Antibody variants against a bacterial cold-shock protein

The binder covers a surface of a bacterial cold-shock protein where phenylalanines and a histidine lie on strands, bordered by a short helix and loops rich in arginine. The binder is an antibody Fv, numbered sequentially along each chain. All structures and binding effects described here come from prediction rather than measurement.

Target sequence: MAKGTIKKLVGDRGFGFIQQEDGTDLFFHRSQVMGTDFDSLNEGQAVSYEKARDPRRNKENAEKVTPA

Starting antibody: VH: QITLKESGPTLVKPTQTLTLTCTFSGFSEDTDVIAFSWIRQPPGKALEWLASIWGDDEKLYNPSLKSRLTVTKDTSKNQVVLTMTNMDPVDTATYYCARDTNYSIPYWGQGTLVTVSS VL: DIQMTQSPSSLSTSVGDRVTITCRASQDILSILAWYQQKPGKAPKLLIYDASYLESGVASRFSGSGSGTDFTFTISSLQPEDVATYFCQQNYAAPLTFGQGTKLEIK

Backbone model:
């Protein structure tokens, strides 16, 4: 489990980005949000998450995104 | 206003290489998340994804066609280019350029029919 | 590869009727499924994204539901302009895959 902050939300498409502790950005889809609704999230909000491989790209994404 | 338009030959002989160009406009953001995708539809059949390219130049190809496909992007010319080698009559299809948001494909070009025959 | 199986392959019904089309994924795709309308000679038009969200400018008679592997597309009251082929598409994993389509006609 890792910690980061929400950097950007693209609410009309249902995804966002977490700024990780190392300063890099990690994509997440609304279906990975737990403990709250995606539409209740705010940019700058602290979250916990798990890193996982994006099944569509050769990159990682965030799973189990939860308010910290 | 977002636009996409496919251009290139409409008739290709077997074994030749197809090169299609997608000219786009109206995009100003979301380059690392949003892809350009090439998708084809043989007459009367389902759509088939061919390739995607993202703003950070990541590229993915349909594994069944990977050895035949190359996708490149030139943002200075507002173009995405698909090259497909060793064309065969079974590759006859309408080829679409699309803007792919990683969840869905909200923007499509009008498509260009490419016929492969002797 | 994730196979998308659509049912029925064709449907003929009356104006004003409720239309239901189903799509099944061969593995869990969360809610990352879209529905498209395609008329002859035209590019697909996105209607529903993320399984249940209506694309901007799309009529409210169109709706979608489901998650995981089983998804449903509904037209609450069929209109004459809805004659088209409808298909689902998963955007969860590469290669992206599409349902074979449901041809919708009016009796």
């Amino acid at each position: 489990m890792a910690k980061g902050t929400i950097k950007k939300l693209v609410g009309d498409r249902g995804f966002g980005f977490i700024q990780q502790e190392d300063g890099t950005d990690l994509f997440f889809h609304r279906s990975q949000v737990m403990g709250t609704d995606f539409d209740s999230l705010n940019e700058g909000q602290a979250v916990s998450y798990e890193k996982a491989r994006d099944p569509r790209r050769n990159k990682e994404n965030a799973e189990k995104v939860t308010p910290a | 206003q977002i636009t996409l338009k496919e251009s290139g030959p409409t008739l290709v002989k077997p074994t030749q290489t197809l090169t299609l160009t997608c000219t786009f406009s109206g995009f100003s953001e979301d380059t690392d998340v949003i892809a350009f995708s090439w998708i084809r539809q043989p007459p009367g059949k389902a759509l088939e994804w061919l390739a995607s390219i993202w703003g950070d130049d990541e590229k993915l190809y349909n594994p069944s066609l990977k050895s035949r496909l190359t996708v490149t992007k030139d943002t200075s010319k507002n173009q995405v280019v698909l090259t497909m080698t060793n064309m065969d009559p079974v590759d006859t299809a309408t080829y679409y350029c699309a803007r792919d948001t990683n969840y869905s494909i909200p923007y499509w070009g009008q498509g260009t029919l490419v016929t492969v025959s002797s | 590869d994730i196979q998308m199986t659509q049912s029925p392959s064709s449907l003929s019904t009356s104006v004003g009727d409720r239309v239901t089309i189903t799509c099944r994924a061969s593995q869990d795709i969360l809610s990352i499924l879209a529905w498209y309308q395609q008329k002859p000679g035209k590019a697909p038009k996105l209607l529903i994204y993320d399984a249940s969200y209506l694309e901007s400018g799309v009529a409210s008679r169109f709706s979608g539901s489901g998650s995981g592997t089983d998804f449903t597309f509904t037209i609450s009251s069929l209109q004459p302009e809805d004659v088209a082929t409808y298909f689902c598409q998963q955007n969860y994993a590469a290669p992206l895959t599409f349902g074979q389509g449901t041809k919708l006609e009016i009796k």

What does heavy-chain W54Q do in CDR-H2? It is predicted to be harmless but no improvement, so tryptophan stays. Glutamine still rests against target R57. Heavy-chain D56 and E58 lose their salt bridges to that arginine, while E58 gains a hydrogen bond to target N58.

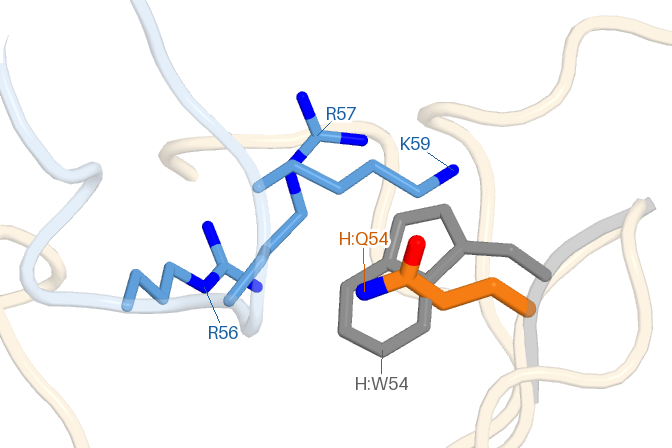
Heavy-chain W54Q, with the old side chain gray, the new one orange, and target R56, R57 and K59 blue. These views use one predicted model apiece and draw its polar contacts as dashes; a bond that most other predictions lack is treated as absent in the text.

How does heavy-chain N102P fare in CDR-H3? Predicted affinity rises, and this mutant becomes the best design so far. Asparagine only grazes target R56, whereas proline lies against target F15 and F27. Its nonpolar ring probably suits these exposed aromatic side chains.

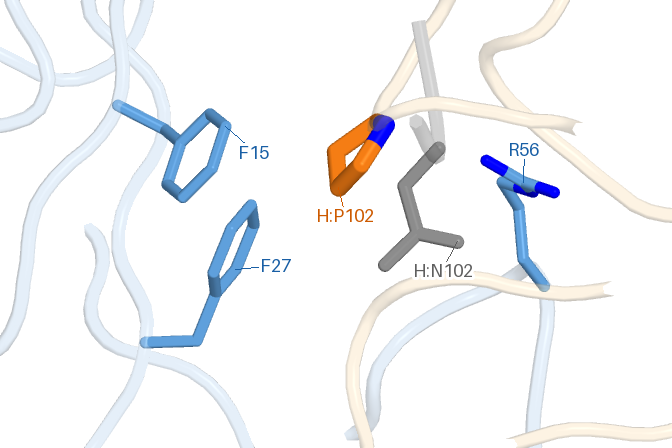
Heavy-chain N102P with target F15, F27 and R56.

With that proline in place, what follows from heavy-chain D56Q? The mutant ranks far lower and is dropped. This CDR-H2 aspartate forms salt bridges with target R57 and K59, which neutral glutamine cannot do. Lost charge pairing is a likely cause, though the mutant has no reliable modelled pose.

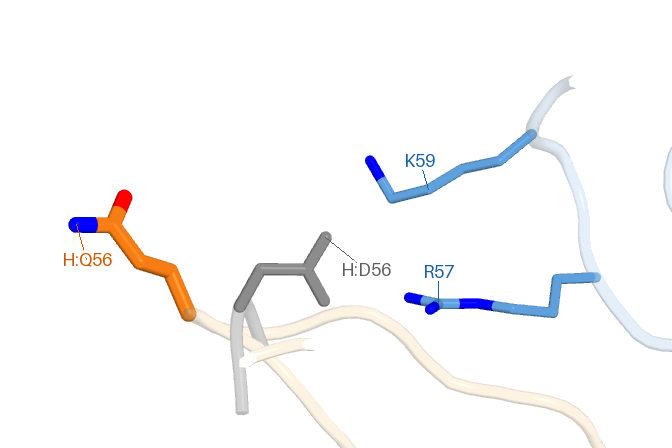
Heavy-chain D56Q laid onto the earlier design's pose, with target R57 and K59.

What about heavy-chain W54R? It is predicted to be very damaging and is not kept. Tryptophan lies against target R57, and a positive charge here may repel that basic loop. The mutant cannot be placed with confidence, so its contacts are unknown.

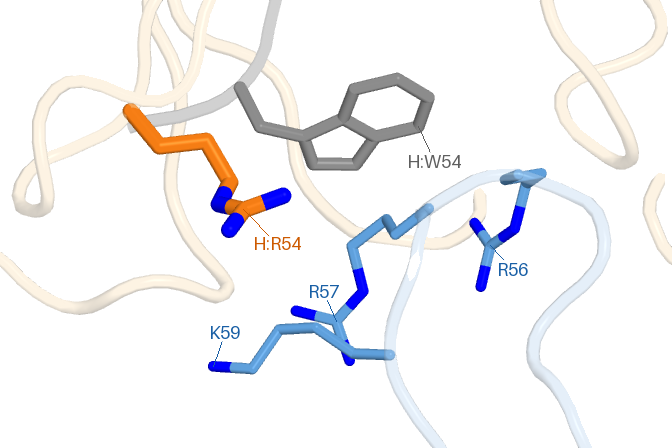
Heavy-chain W54R with target R56, R57 and K59.

Does light-chain S31D, in CDR-L1, make a difference? It is predicted to be tolerated without benefit, so serine remains. Serine only brushes target H29 and S31. Aspartate adds a faint contact with target R30 but forms no salt bridge.

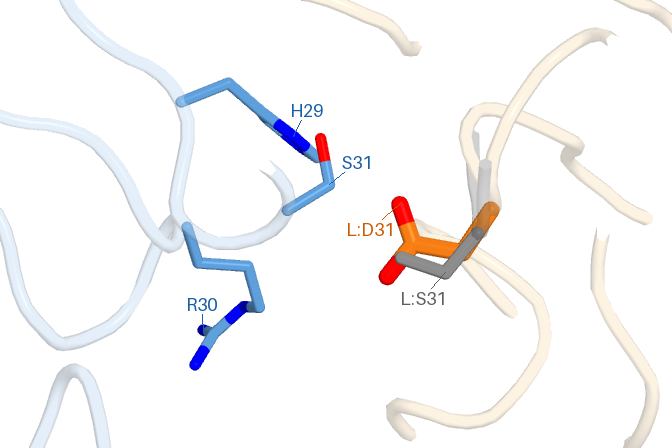
Light-chain S31D with target H29, R30 and S31.

What happens next door with light-chain I32L? Predicted affinity decreases, and isoleucine stays. Both side chains meet target H29, but light-chain L30 loses its packing against target S31, as does heavy-chain E58 against target R57. The different branching may disturb the surrounding fit.

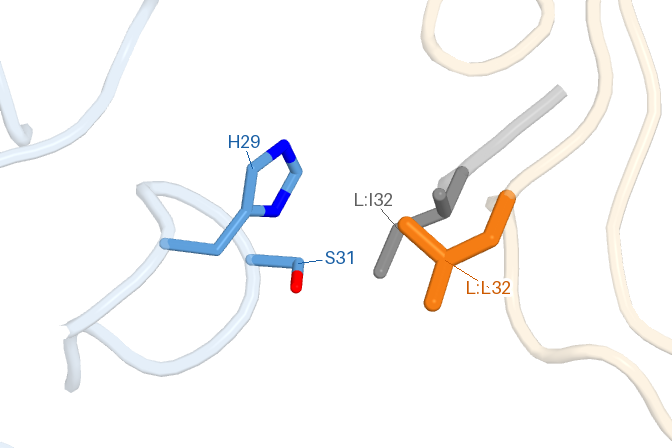
Light-chain I32L with target H29 and S31.

How does light-chain Y53W compare in CDR-L2? It ranks far lower and is set aside. Tyrosine both lies against target R30 and hydrogen-bonds to it. Tryptophan touches target D12 and R30 without that bond, and the backbone hydrogen bond between light-chain A94 and target P55 also disappears. The larger ring apparently cannot replace the hydroxyl.

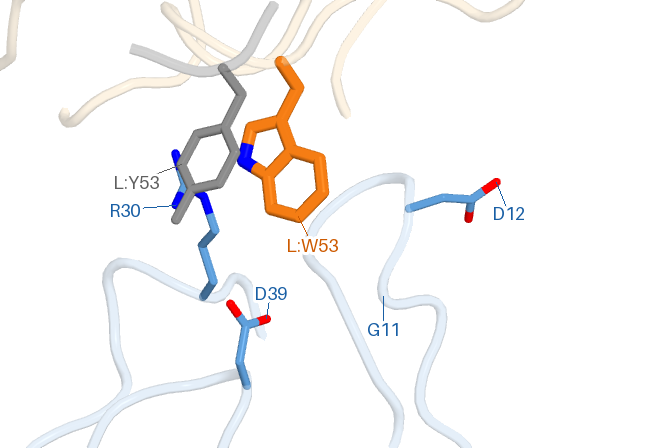
Light-chain Y53W with target G11, D12, R30 and D39.

What is the effect of heavy-chain E58A in CDR-H2? Predicted affinity falls sharply, so glutamate stays. It packs against target R57 and N58, with a salt bridge to the first and hydrogen bonds to the second. Alanine's side chain can make neither kind of bond, a plausible explanation, although the mutant's pose is uncertain.

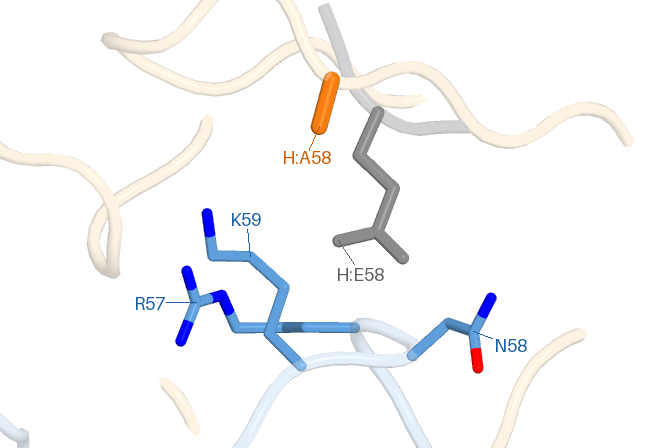
Heavy-chain E58A with target R57, N58 and K59.

Where does heavy-chain W54D rank? It ranks lower and is not kept. Aspartate gains a salt bridge to target K59 but gives up packing against target R57, which also loses its salt bridges to heavy-chain D56 and E58. New salt bridges elsewhere do not compensate. Since the tolerated W54Q loses those same two bridges, the missing packing at position 54 may be the difference.

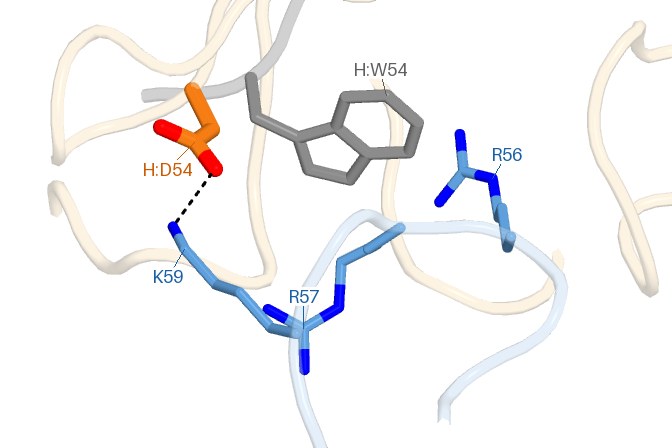
Heavy-chain W54D with target R56, R57 and K59.

What comes of light-chain D50E in CDR-L2? It is predicted to be harmful, and aspartate stays. Glutamate preserves the hydrogen bond to target H29 and the salt bridge to target R30. It also presses against H29, while light-chain I32 loses that contact, suggesting that the extra length displaces a neighbor.

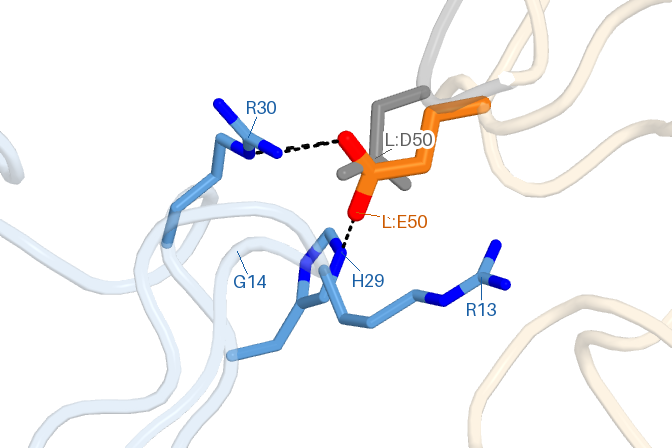
Light-chain D50E with target R13, G14, H29 and R30.

And heavy-chain E58Q? It is predicted to be very harmful and is dropped. Glutamine has glutamate's size and can hydrogen-bond, but cannot form the salt bridge to target R57. No dependable pose emerges, yet together with E58A the result points to a need for negative charge.

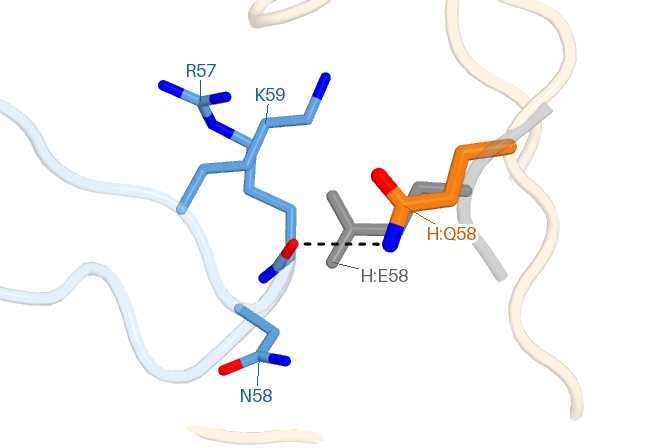
Heavy-chain E58Q with target R57, N58 and K59.

What does light-chain E55R do in CDR-L2? Predicted affinity falls, so glutamate remains. It pairs with target R13, whereas arginine finds no lasting target contact. Losing that attraction probably accounts for the decline.

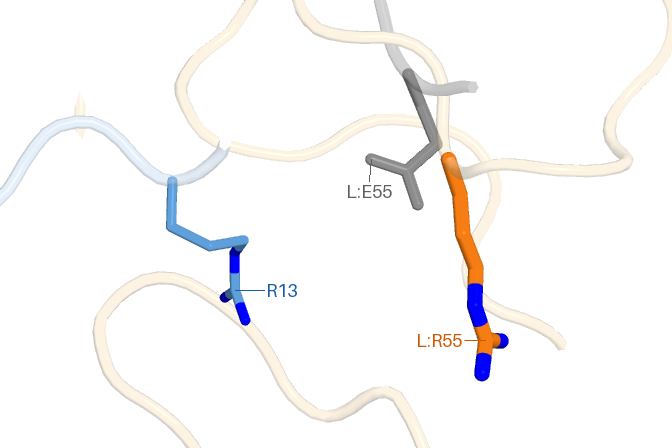
Light-chain E55R with target R13.

How does heavy-chain D100E fare in CDR-H3? It is predicted to be helpful and joins N102P in the best design so far. Either acid forms a salt bridge with target R56. With glutamate, heavy-chain S52 gains a hydrogen bond to that arginine and heavy-chain V33 meets target F15, although heavy-chain Y103 and light-chain A94 stop packing against R56. The longer reach may let the same charge pair sit more comfortably.

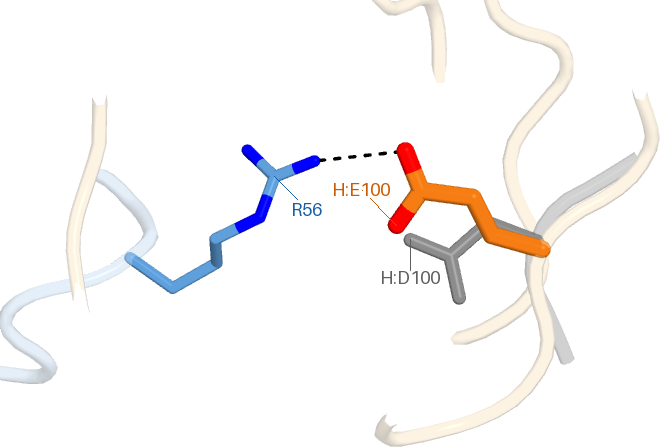
Heavy-chain D100E with target R56.

What happens with heavy-chain D56N? Predicted affinity decreases steeply, and aspartate stays. Asparagine has nearly the same shape, but the salt bridges to target R57 and K59 give way to glancing contacts. As with D56Q, charge appears to be what matters.

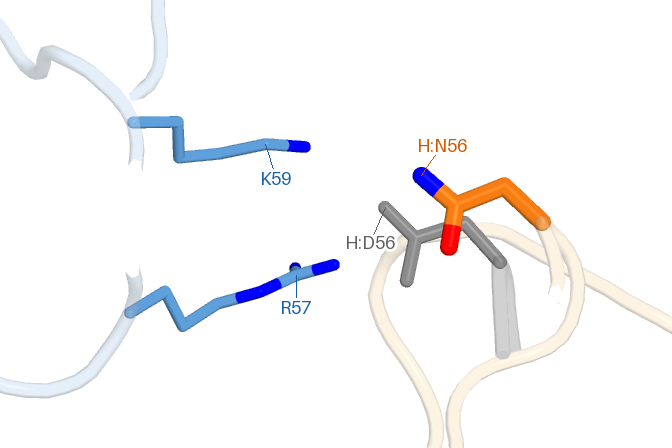
Heavy-chain D56N with target R57 and K59.

How does heavy-chain L60F compare in CDR-H2? It ranks lower and is set aside. Leucine scarcely reaches target R56, R57 and N58, while phenylalanine lies against them all. However, hydrogen bonds from heavy-chain S52 to target R56 and from light-chain A94 to target P55 are lost, so the added bulk may nudge this target loop out of place.

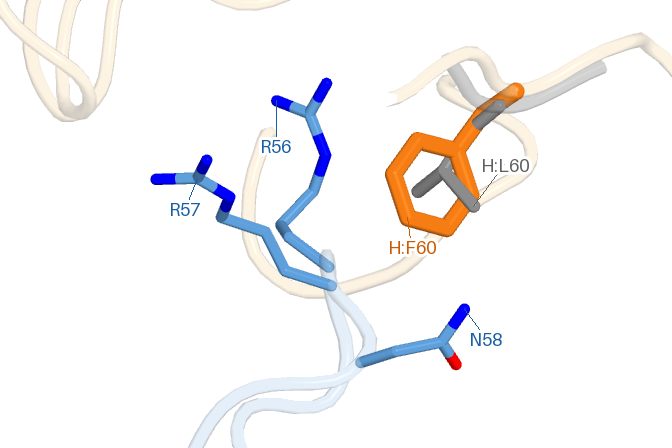
Heavy-chain L60F with target R56, R57 and N58.

What is the effect of heavy-chain Y103G in CDR-H3? Predicted affinity increases, making this the best design so far. Tyrosine rests on target F27 and H29, while glycine only skims H29. Heavy-chain L60 gains packing against target R57, but heavy-chain D32 loses a salt bridge to target K59 and light-chain N91 a hydrogen bond to target R56. These contacts do not explain the gain; perhaps glycine lets the loop settle more easily.

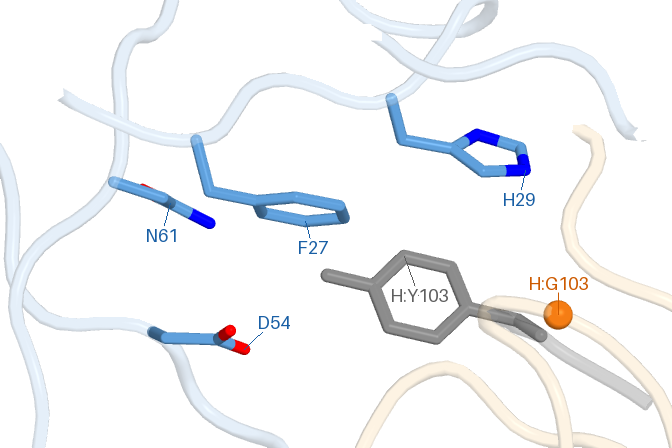
Heavy-chain Y103G with target F27, H29, D54 and N61.

What does heavy-chain G103T do at the same position? It is predicted to be very damaging, so glycine stays. Threonine makes only faint contact with target R13 and H29. Heavy-chain S52 loses its hydrogen bond to target R56, and heavy-chain W54 and L60 lose packing on target R56 and R57, respectively. Size alone seems an unlikely cause, since the larger tyrosine is accommodated, but branching close to the backbone may distort the loop.

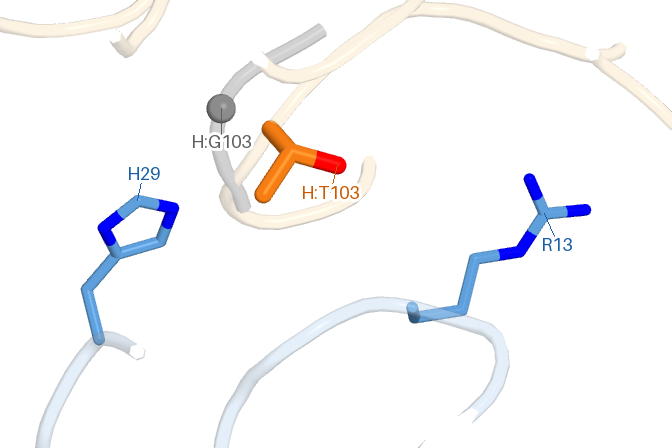
Heavy-chain G103T with target R13 and H29.

The best design overall carries heavy-chain D100E+N102P+Y103G. It ranks far higher than the start, and its interface is predicted with confidence.

Final antibody: VH: QITLKESGPTLVKPTQTLTLTCTFSGFSEDTDVIAFSWIRQPPGKALEWLASIWGDDEKLYNPSLKSRLTVTKDTSKNQVVLTMTNMDPVDTATYYCARETPGSIPYWGQGTLVTVSS VL: DIQMTQSPSSLSTSVGDRVTITCRASQDILSILAWYQQKPGKAPKLLIYDASYLESGVASRFSGSGSGTDFTFTISSLQPEDVATYFCQQNYAAPLTFGQGTKLEIK

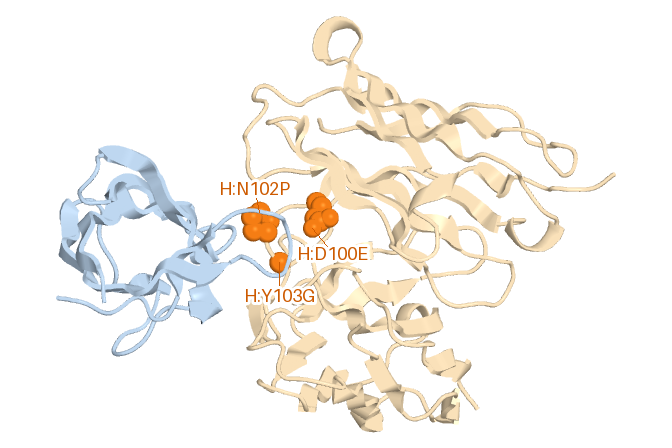
The whole final complex, with the target pale blue, the binder pale orange and side chains that differ from the start as orange spheres.

What does this target want from a binder? The predictions favor acids facing its basic residues: heavy-chain D56 at target R57 and K59, heavy-chain E58 at target R57, heavy-chain E100 at target R56, light-chain D50 at target R30 and light-chain E55 at target R13. The preferred length depends on the site, with glutamate favored at heavy-chain 100 and aspartate at light-chain 50.

Over target F15 and F27, the predictions favor proline at heavy-chain 102, followed by glycine. They also favor light-chain I32 against target H29, light-chain Y53 bonded to target R30, and a side chain at heavy-chain 54 that lies against target R57, as tryptophan and glutamine do. They argue against neutralizing the CDR-H2 acids at 56 and 58, placing arginine opposite the target's arginines, adding bulk at heavy-chain 60 or light-chain 53, and putting threonine at heavy-chain 103.